The target was the defective in cullin neddylation protein from Xylariales.

Target sequence: MPPSTSQKALIDHFVARTGTDRKRAERLLKAAGWDLEASLRSNYPHSAGPSESSLKAQFESLRTSEDSADTMGADSTMSYLQQLGVSLDDASMFLGLQVLQAEKIGELSKERFVKSWKEANVEGDVTHQKNYIANKLRLMSTDPKIFRDVYRHAFVLGKEGEARAVTLEMAETFWQILFAAPGRPWVGSQTGINWLEQWLAFLTEKWTRTVSKDMWNQTYEFATKSIEDESLSFWSEDGAWPGVIDQFVAWYNEKRSATGAMEVDS

Starting nanobody, numbered sequentially along its chain: EVQLVESGGGLVQPGRSLTLSCAASGFLFERTAMGWYRQAPGKQRELVAAIYKKETDYADSVKGRFTISRDNAKNSIYLQMNSLRPEDTALYYCARMFVFNDTAFPVWGQGTQVTVSS

In silico complex, binder last:
């Protein structure tokens, strides 16, 4: 018998808490009468979670002789992300890096590796870690907090050293990846306005500066609202939007006036 | 899904020219940094040329001989290789890059072989 809607939610929660696969989560929940907390207590009791030594041993097995002692370089990090089941050409890579608390594209320190998996309370083996990532990826399309955390962390990955901004080139590349499936397509829900294309066209015409953290974060907030409201009624000149967003709205409205706004009832 | 299909490789004599092509799909091509990498037998893959909008960059070993270009209407990049030398023999890969000057995590195609021999 397939699980009910409420049972599927318990399975999702159990997988999110434990990193185990869905079949095992279902078996353990069923054995506990679908009592989530009882199942967790019995099968994942309040132990320390993954031991620090098991995570350190795992890191050493992933690191190569070409890496420094405490850091996986680009090749090792790429190989590990692929073992976790993320794609290096879409937003699932950013999810993986966010879960790992990576500070830089192409690099993963032992300290961050150990800290991140301890905080996630996931066993120090690739199978559990892959299941944890797969579940978060599945939830990312329906849980805006998961994607928002991934999006915000991408700014950390794009900074160079102590810089407080990312280059426009890096930001545009990241936006293309993040604002496409399995991330959040930045497309209007009403008529299908390709907002990402409009945004990038605007930047090409009107923007030559770097992208600050505030600009990065507020682009996400604006994108989220513009998907649901293609008329941009949530925006006003008196609002607290950054100047770049005000400029984008003005640019888009001028462009829309030249091509004719939709005013006809269909 | 990103797809990159290289073509145009072959066997050529030293001093001759060859043009490589790469057809791209699955991303906003004109707003993405693209590059050519190569891997000679027994060596690590290396960046040969990169292009982002109007900006180009080249490995020192190919400056003045190779030219990268792009055609946004065809979603394609090209590598014009002049004055070819035996040390240019390699498998050449088209790549979508994260940033113009960062080699971390490029996505690349299956490659096209260039062999320069007398």
């Amino acid at each position: 018998m397939p699980p009910s809607t409420s049972q599927k939610a318990l399975i999702d929660h159990f997988v999110a808490r434990t990193g185990t696969d869905r079949k095992r989560a279902e078996r353990l929940l069923k054995a506990a009468g679908w009592d989530l907390e009882a199942s967790l207590r019995s099968n994942y009791p309040h132990s320390a979670g993954p031991s620090e030594s098991s995570l350190k041993a795992q890191f050493e097995s992933l690191r190569t002789s070409e890496d420094s002692a405490d850091t996986m370089g680009a090749d090792s990090t790429m190989s590990y992300l692929q073992q976790l089941g993320v794609s290096l050409d879409d937003a699932s890579m950013f999810l993986g890096l966010q879960v790992l608390q990576a500070e830089k594209i192409g690099e993963l320190s032992k300290e961050r590796f150990v800290k991140s998996w301890k905080e996630a309370n996931v066993e120090g083996d690739v199978t559990h870690q892959k299941n944890y990532i797969a579940n978060k990826l599945r939830l990312m399309s329906t849980d805006p907090k998961i994607f928002r955390d991934v999006y915000r962390h991408a700014f950390v990955l794009g900074k160079e050293g102590e810089a407080r901004a990312v280059t426009l080139e890096m930001a545009e590349t990241f936006w293309q990846i993040l604002f496409a499936a399995p991330g959040r397509p930045w497309v209007g829900s009403q008529t299908g306005i390709n907002w990402l294309e409009q945004w990038l066209a605007f930047l090409t015409e009107k923007w030559t500066r770097t992208v600050s953290k505030d600009m990065w974060n507020q682009t996400y907030e604006f994108a989220t609202k513009s998907i649901e409201d293609e008329s941009l009624s949530f925006w006003s000149e008196d609002g607290a939007w950054p100047g770049v967003i005000d400029q984008f709205v003005a640019w888009y409205n001028e462009k829309r006036s030249a091509t004719g706004a939709m005013e006809v009832d269909s | 899904e990103v797809q990159l299909v290289e073509s145009g490789g072959g066997l050529v004599q030293p001093g001759r020219s060859l043009t490589l092509s790469c057809a791209a799909s699955g991303f906003l091509f004109e707003r993405t940094a693209m590059g050519w990498y190569r891997q000679a037998p027994g060596k690590q893959r290396e960046l040969v040329a990169a292009i982002y909008k109007k900006e180009t960059d080249y490995a020192d070993s190919v400056k003045g001989r190779f030219t990268i270009s792009r055609d946004n209407a065809k979603n394609s990049i090209y590598l014009q290789m002049n004055s070819l030398r035996p040390e240019d023999t390699a498998l050449y890969y088209c790549a979508r890059m994260f940033v113009f000057n960062d080699t971390a995590f490029p996505v690349w195609g299956q490659g096209t072989q260039v062999t320069v021999s007398s």

All structures and binding effects described here were computed, not measured.

## Mutant 1: F98→L

The CDR3 edit F98→L gave a large predicted gain in affinity. The phenylalanine had rested against target M93, I105 and I177, with a backbone hydrogen bond to T173. Leucine kept only that bond, and binder Y52 and K53 lost their polar links to target E172. Lost contacts do not explain a gain, though the ring may have been too bulky for this site. The mutant became the working design.

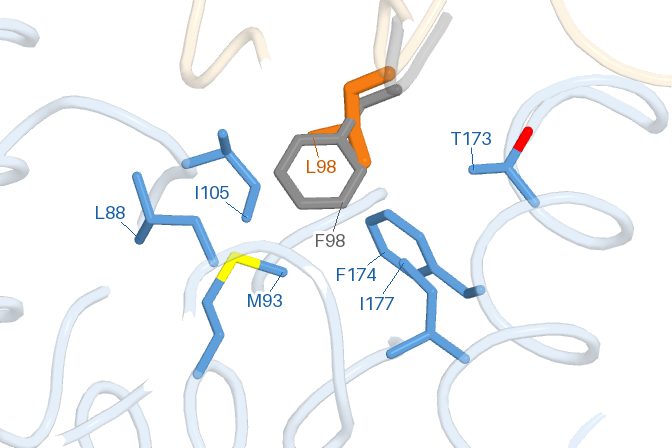
F98→L near target M93, I105, T173 and I177, with the old side chain gray, the new one orange and target residues blue. These views use one predicted model apiece and draw its polar contacts as dashes; the text follows the consensus of the predictions, so the two can differ.

## Mutant 2: A33→I

Predicted affinity fell with A33→I in CDR1. Alanine had only grazed target E169, whereas isoleucine pressed against it. Some contacts formed elsewhere, but binder L98 and F100 lost their backbone hydrogen bonds to target T173 and E169, suggesting that the added bulk displaced CDR3. Alanine was retained.

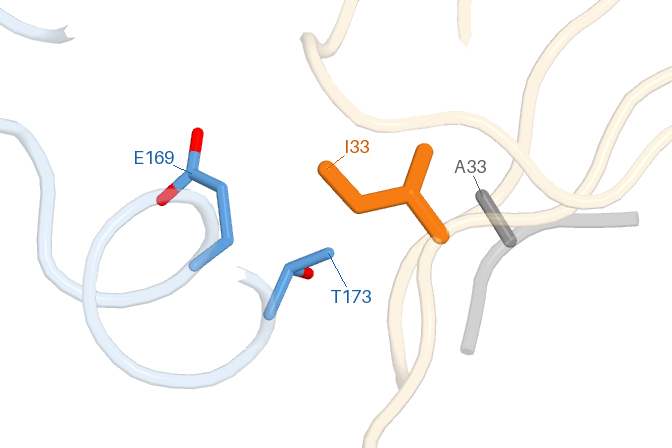
A33→I beside target E169 and T173.

## Mutant 3: V99→S

With V99→S in CDR3, the modelled interface improved. Valine had touched target M170, and serine lay against both E169 and M170. Binder R31 also gained a salt bridge to target E172, while binder D102 and F105 reached target M170 and L97, respectively. A small polar residue probably suited the acidic surroundings and let the loop settle. The edit joined F98→L in the working design.

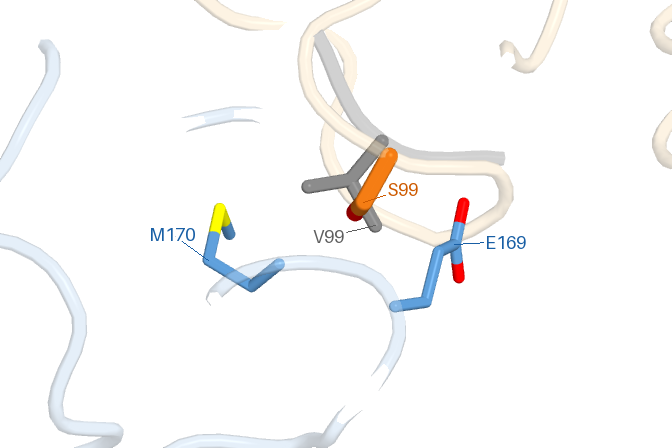
V99→S with target E169 and M170.

## Mutant 4: R31→Y

The CDR1 edit R31→Y brought a predicted loss and was not kept. Arginine had paired with target E172, hydrogen-bonded to T204 and the L200 backbone, and lain along L200. Tyrosine contacted L200 and A201 but made none of those polar bonds. New links from binder Y52 and K53 to target E172 apparently did not compensate.

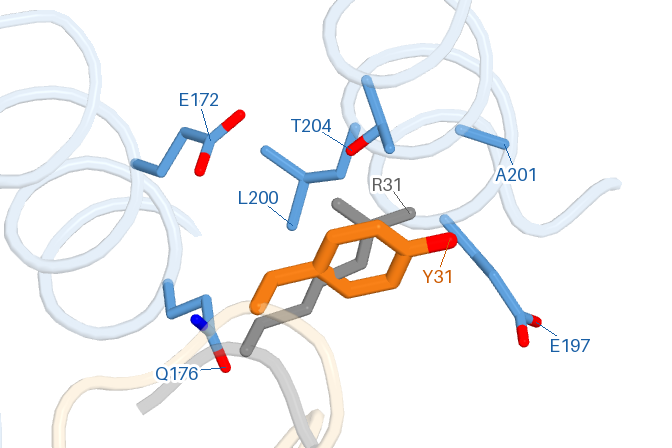
R31→Y among target E172, L200, A201 and T204.

## Mutant 5: R96→V

The modelled interface deteriorated sharply with R96→V in CDR3. Arginine had donated a hydrogen bond to the backbone of target L88, which a valine side chain cannot do. The mutant could not be placed reliably on the target, so its contacts offered no further explanation. The working design kept R96.

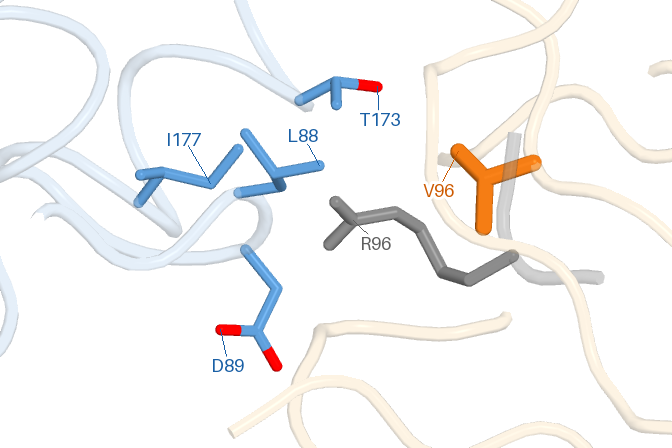
R96→V with target L88, D89, T173 and I177.

## Mutant 6: Y52→P

Y52→P in CDR2 caused a large predicted loss and was discarded. Tyrosine had leaned on target E169, and no dependable binding arrangement emerged for the mutant. Proline both removes the aromatic ring and constrains the backbone, so either lost packing or a distorted CDR2 could have been responsible.

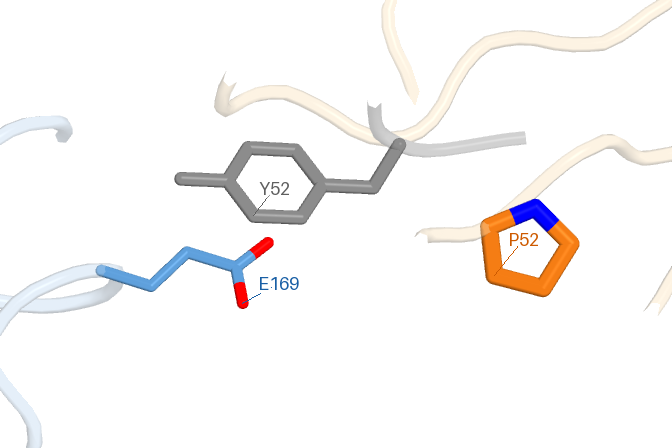
Y52→P next to target E169.

## Mutant 7: L28→V

After L28→V in CDR1, predicted affinity fell. Both residues touched target Q176 and hydrogen-bonded to it through their backbone, so the contacts did not account for the difference. The shorter valine may have fitted less closely. Leucine stayed in place.

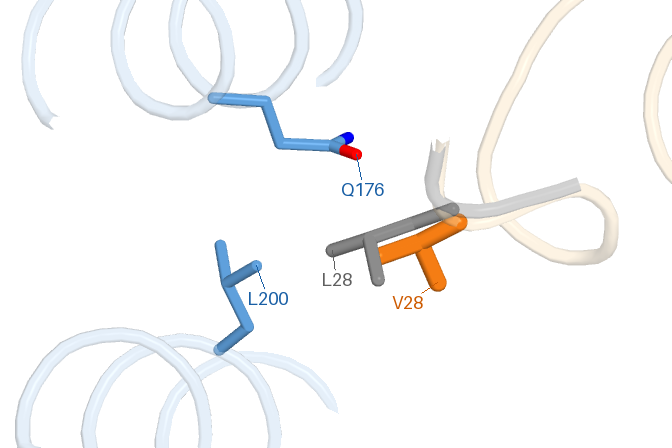
L28→V near target Q176 and L200.

## Mutant 8: R31→G

Predicted affinity fell steeply with R31→G. Glycine made no persistent contact with the target, giving up the polar bonds to E172, L200 and T204 as well as the packing against L200. Binder L28 gained contact with target L200, and S99 hydrogen-bonded to target E169, but these seemed poor substitutes for a whole side chain. Glycine may also have loosened CDR1. The edit was dropped.

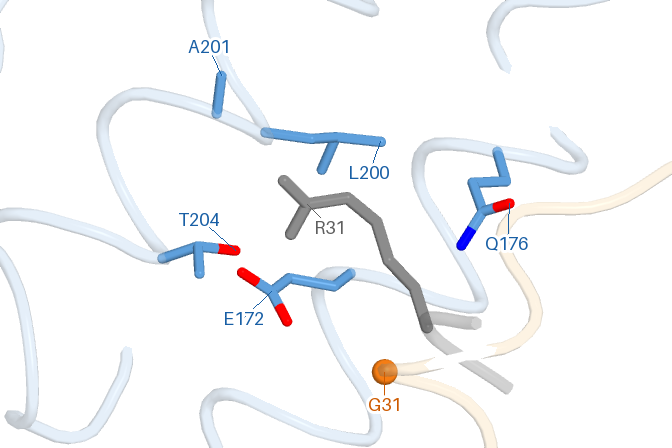
R31→G with target E172, Q176, L200 and T204.

## Mutant 9: R96→I

R96→I produced a large predicted loss and was set aside. Isoleucine lacked the hydrogen bond to the target L88 backbone and only brushed T173. The nanobody shifted, bringing its E1 near the like-charged target D89. Despite some new contacts, binder R31, L98 and D102 lost their links to target E172, T173 and M170, respectively. Together with the valine mutant, this suggested that the reach and polar tip of R96 helped to orient the binder.

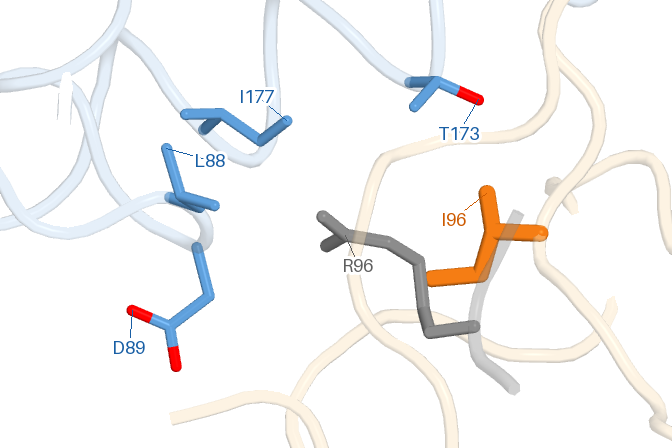
R96→I near target L88, D89 and T173.

## Mutant 10: R31→M

The modelled interface deteriorated with R31→M. Methionine preserved the packing against target L200 but formed neither the salt bridge to E172 nor the hydrogen bonds to L200 and T204. A long, flexible chain appeared to replace only the nonpolar stem of arginine, and R31 was retained.

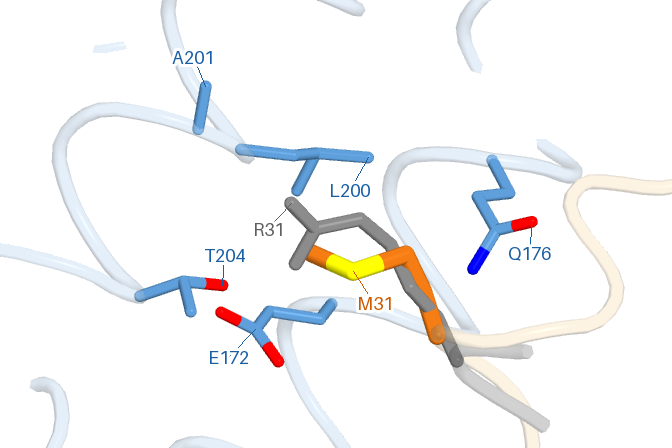
R31→M beside target E172, L200 and T204.

## Mutant 11: F105→H

A large predicted loss followed F105→H in CDR3. Phenylalanine had filled a mostly hydrophobic pocket formed by target A74, T77, M78, L81, M93, L97, I105 and G106. Histidine made only glancing contact with target L88, while binder R96 lost its bond to that residue and binder W108 left target M78. The smaller, more polar ring was probably ill suited to burial there. The working design was unchanged.

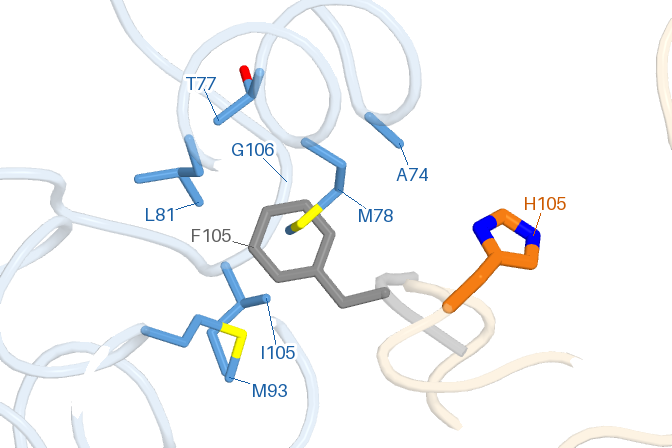
F105→H among target A74, T77, M78, L81, M93 and I105.

## Mutant 12: L98→F

L98→F restored the starting residue, now alongside S99, and predicted affinity fell sharply. In the working design, leucine touched target I105 and made a backbone hydrogen bond to T173. Phenylalanine kept both and added packing against M93, T173, F174 and I177, but binder R96 lost its bond to target L88. The ring may have crowded R96 out of position. Leucine, favored with either valine or serine at position 99, was kept.

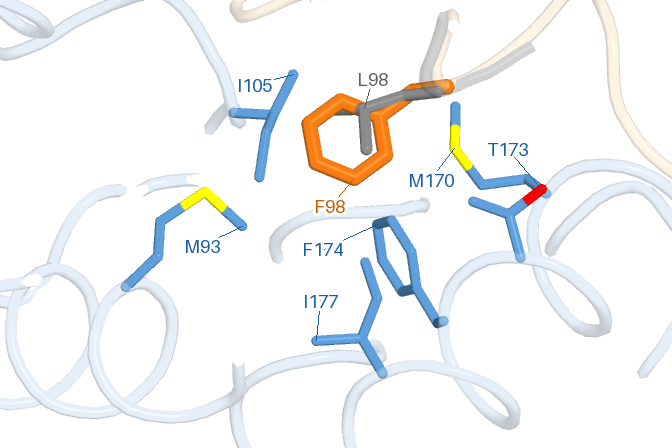
L98→F with target M93, I105, T173, F174 and I177.

## Mutant 13: L28→I

Predicted affinity was essentially unchanged by L28→I. Isoleucine reproduced both the packing and the backbone hydrogen bond at target Q176. Since isoleucine and valine both branch close to the backbone, the earlier loss with valine more likely reflected size than branching. The working design retained leucine.

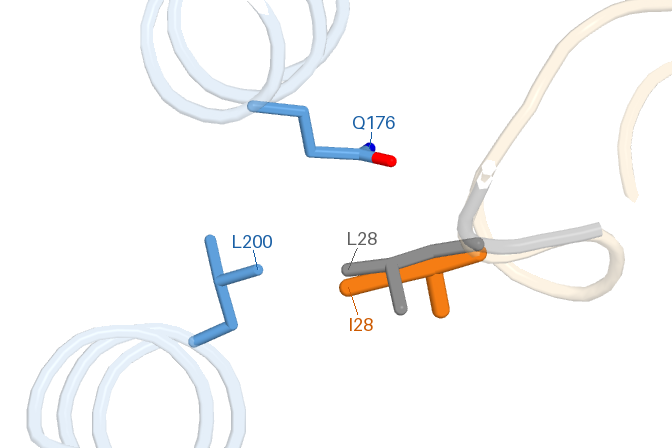
L28→I beside target Q176 and L200.

## Mutant 14: R31→L

R31→L led to a predicted loss and was not carried forward. Like methionine, leucine stayed against target L200 without arginine's salt bridge or hydrogen bonds. Every replacement that kept this packing cost less than glycine, which suggested that both the stem and the charged tip of arginine contributed.

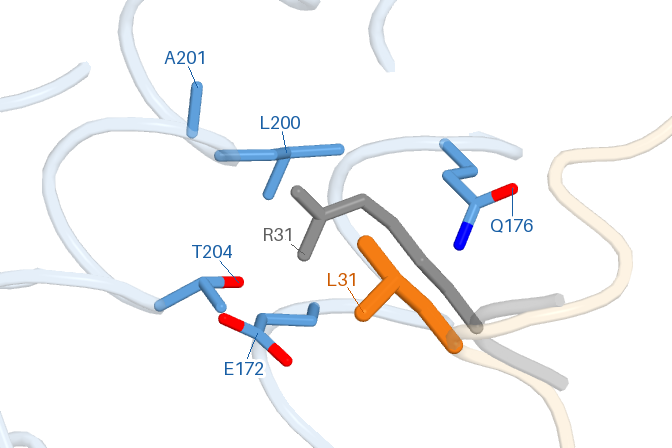
R31→L near target E172, L200, A201 and T204.

## The final design and the target's preferences

The best design overall was mutant 3, carrying F98→L and V99→S. It showed a large predicted gain over the starting nanobody, and its interface was modelled with confidence.

Final sequence: EVQLVESGGGLVQPGRSLTLSCAASGFLFERTAMGWYRQAPGKQRELVAAIYKKETDYADSVKGRFTISRDNAKNSIYLQMNSLRPEDTALYYCARMLSFNDTAFPVWGQGTQVTVSS

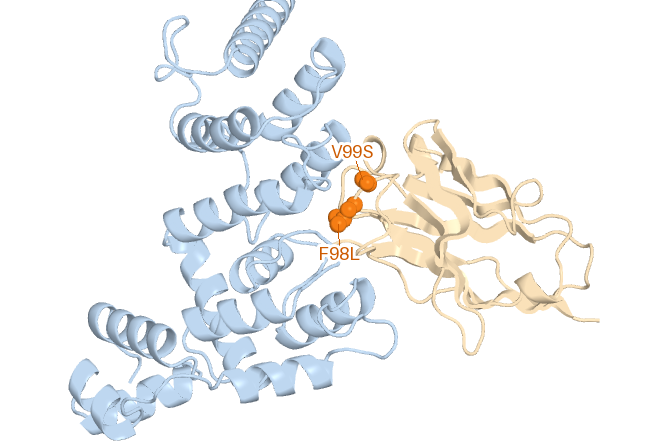
The whole final complex, with the target pale blue, the binder pale orange and the side chains from F98→L and V99→S as orange spheres.

The predictions favored a binder with a hydrophobic anchor and well-placed arginines. F105 filled the pocket around target M78, L81, M93 and I105, R96 reached the target L88 backbone, and R31 linked target E172 with L200 and T204. Around these, the models preferred a medium-sized aliphatic residue at binder position 98, a small polar one at 99, alanine at 33, tyrosine at 52, and leucine or isoleucine at 28.

The predictions argued against a polar ring at 105, uncharged replacements at 31, short branched residues at 96, proline at 52 and a shorter side chain at 28. They also disfavored extra bulk at 33 and 98, even though the larger residues touched more of the target.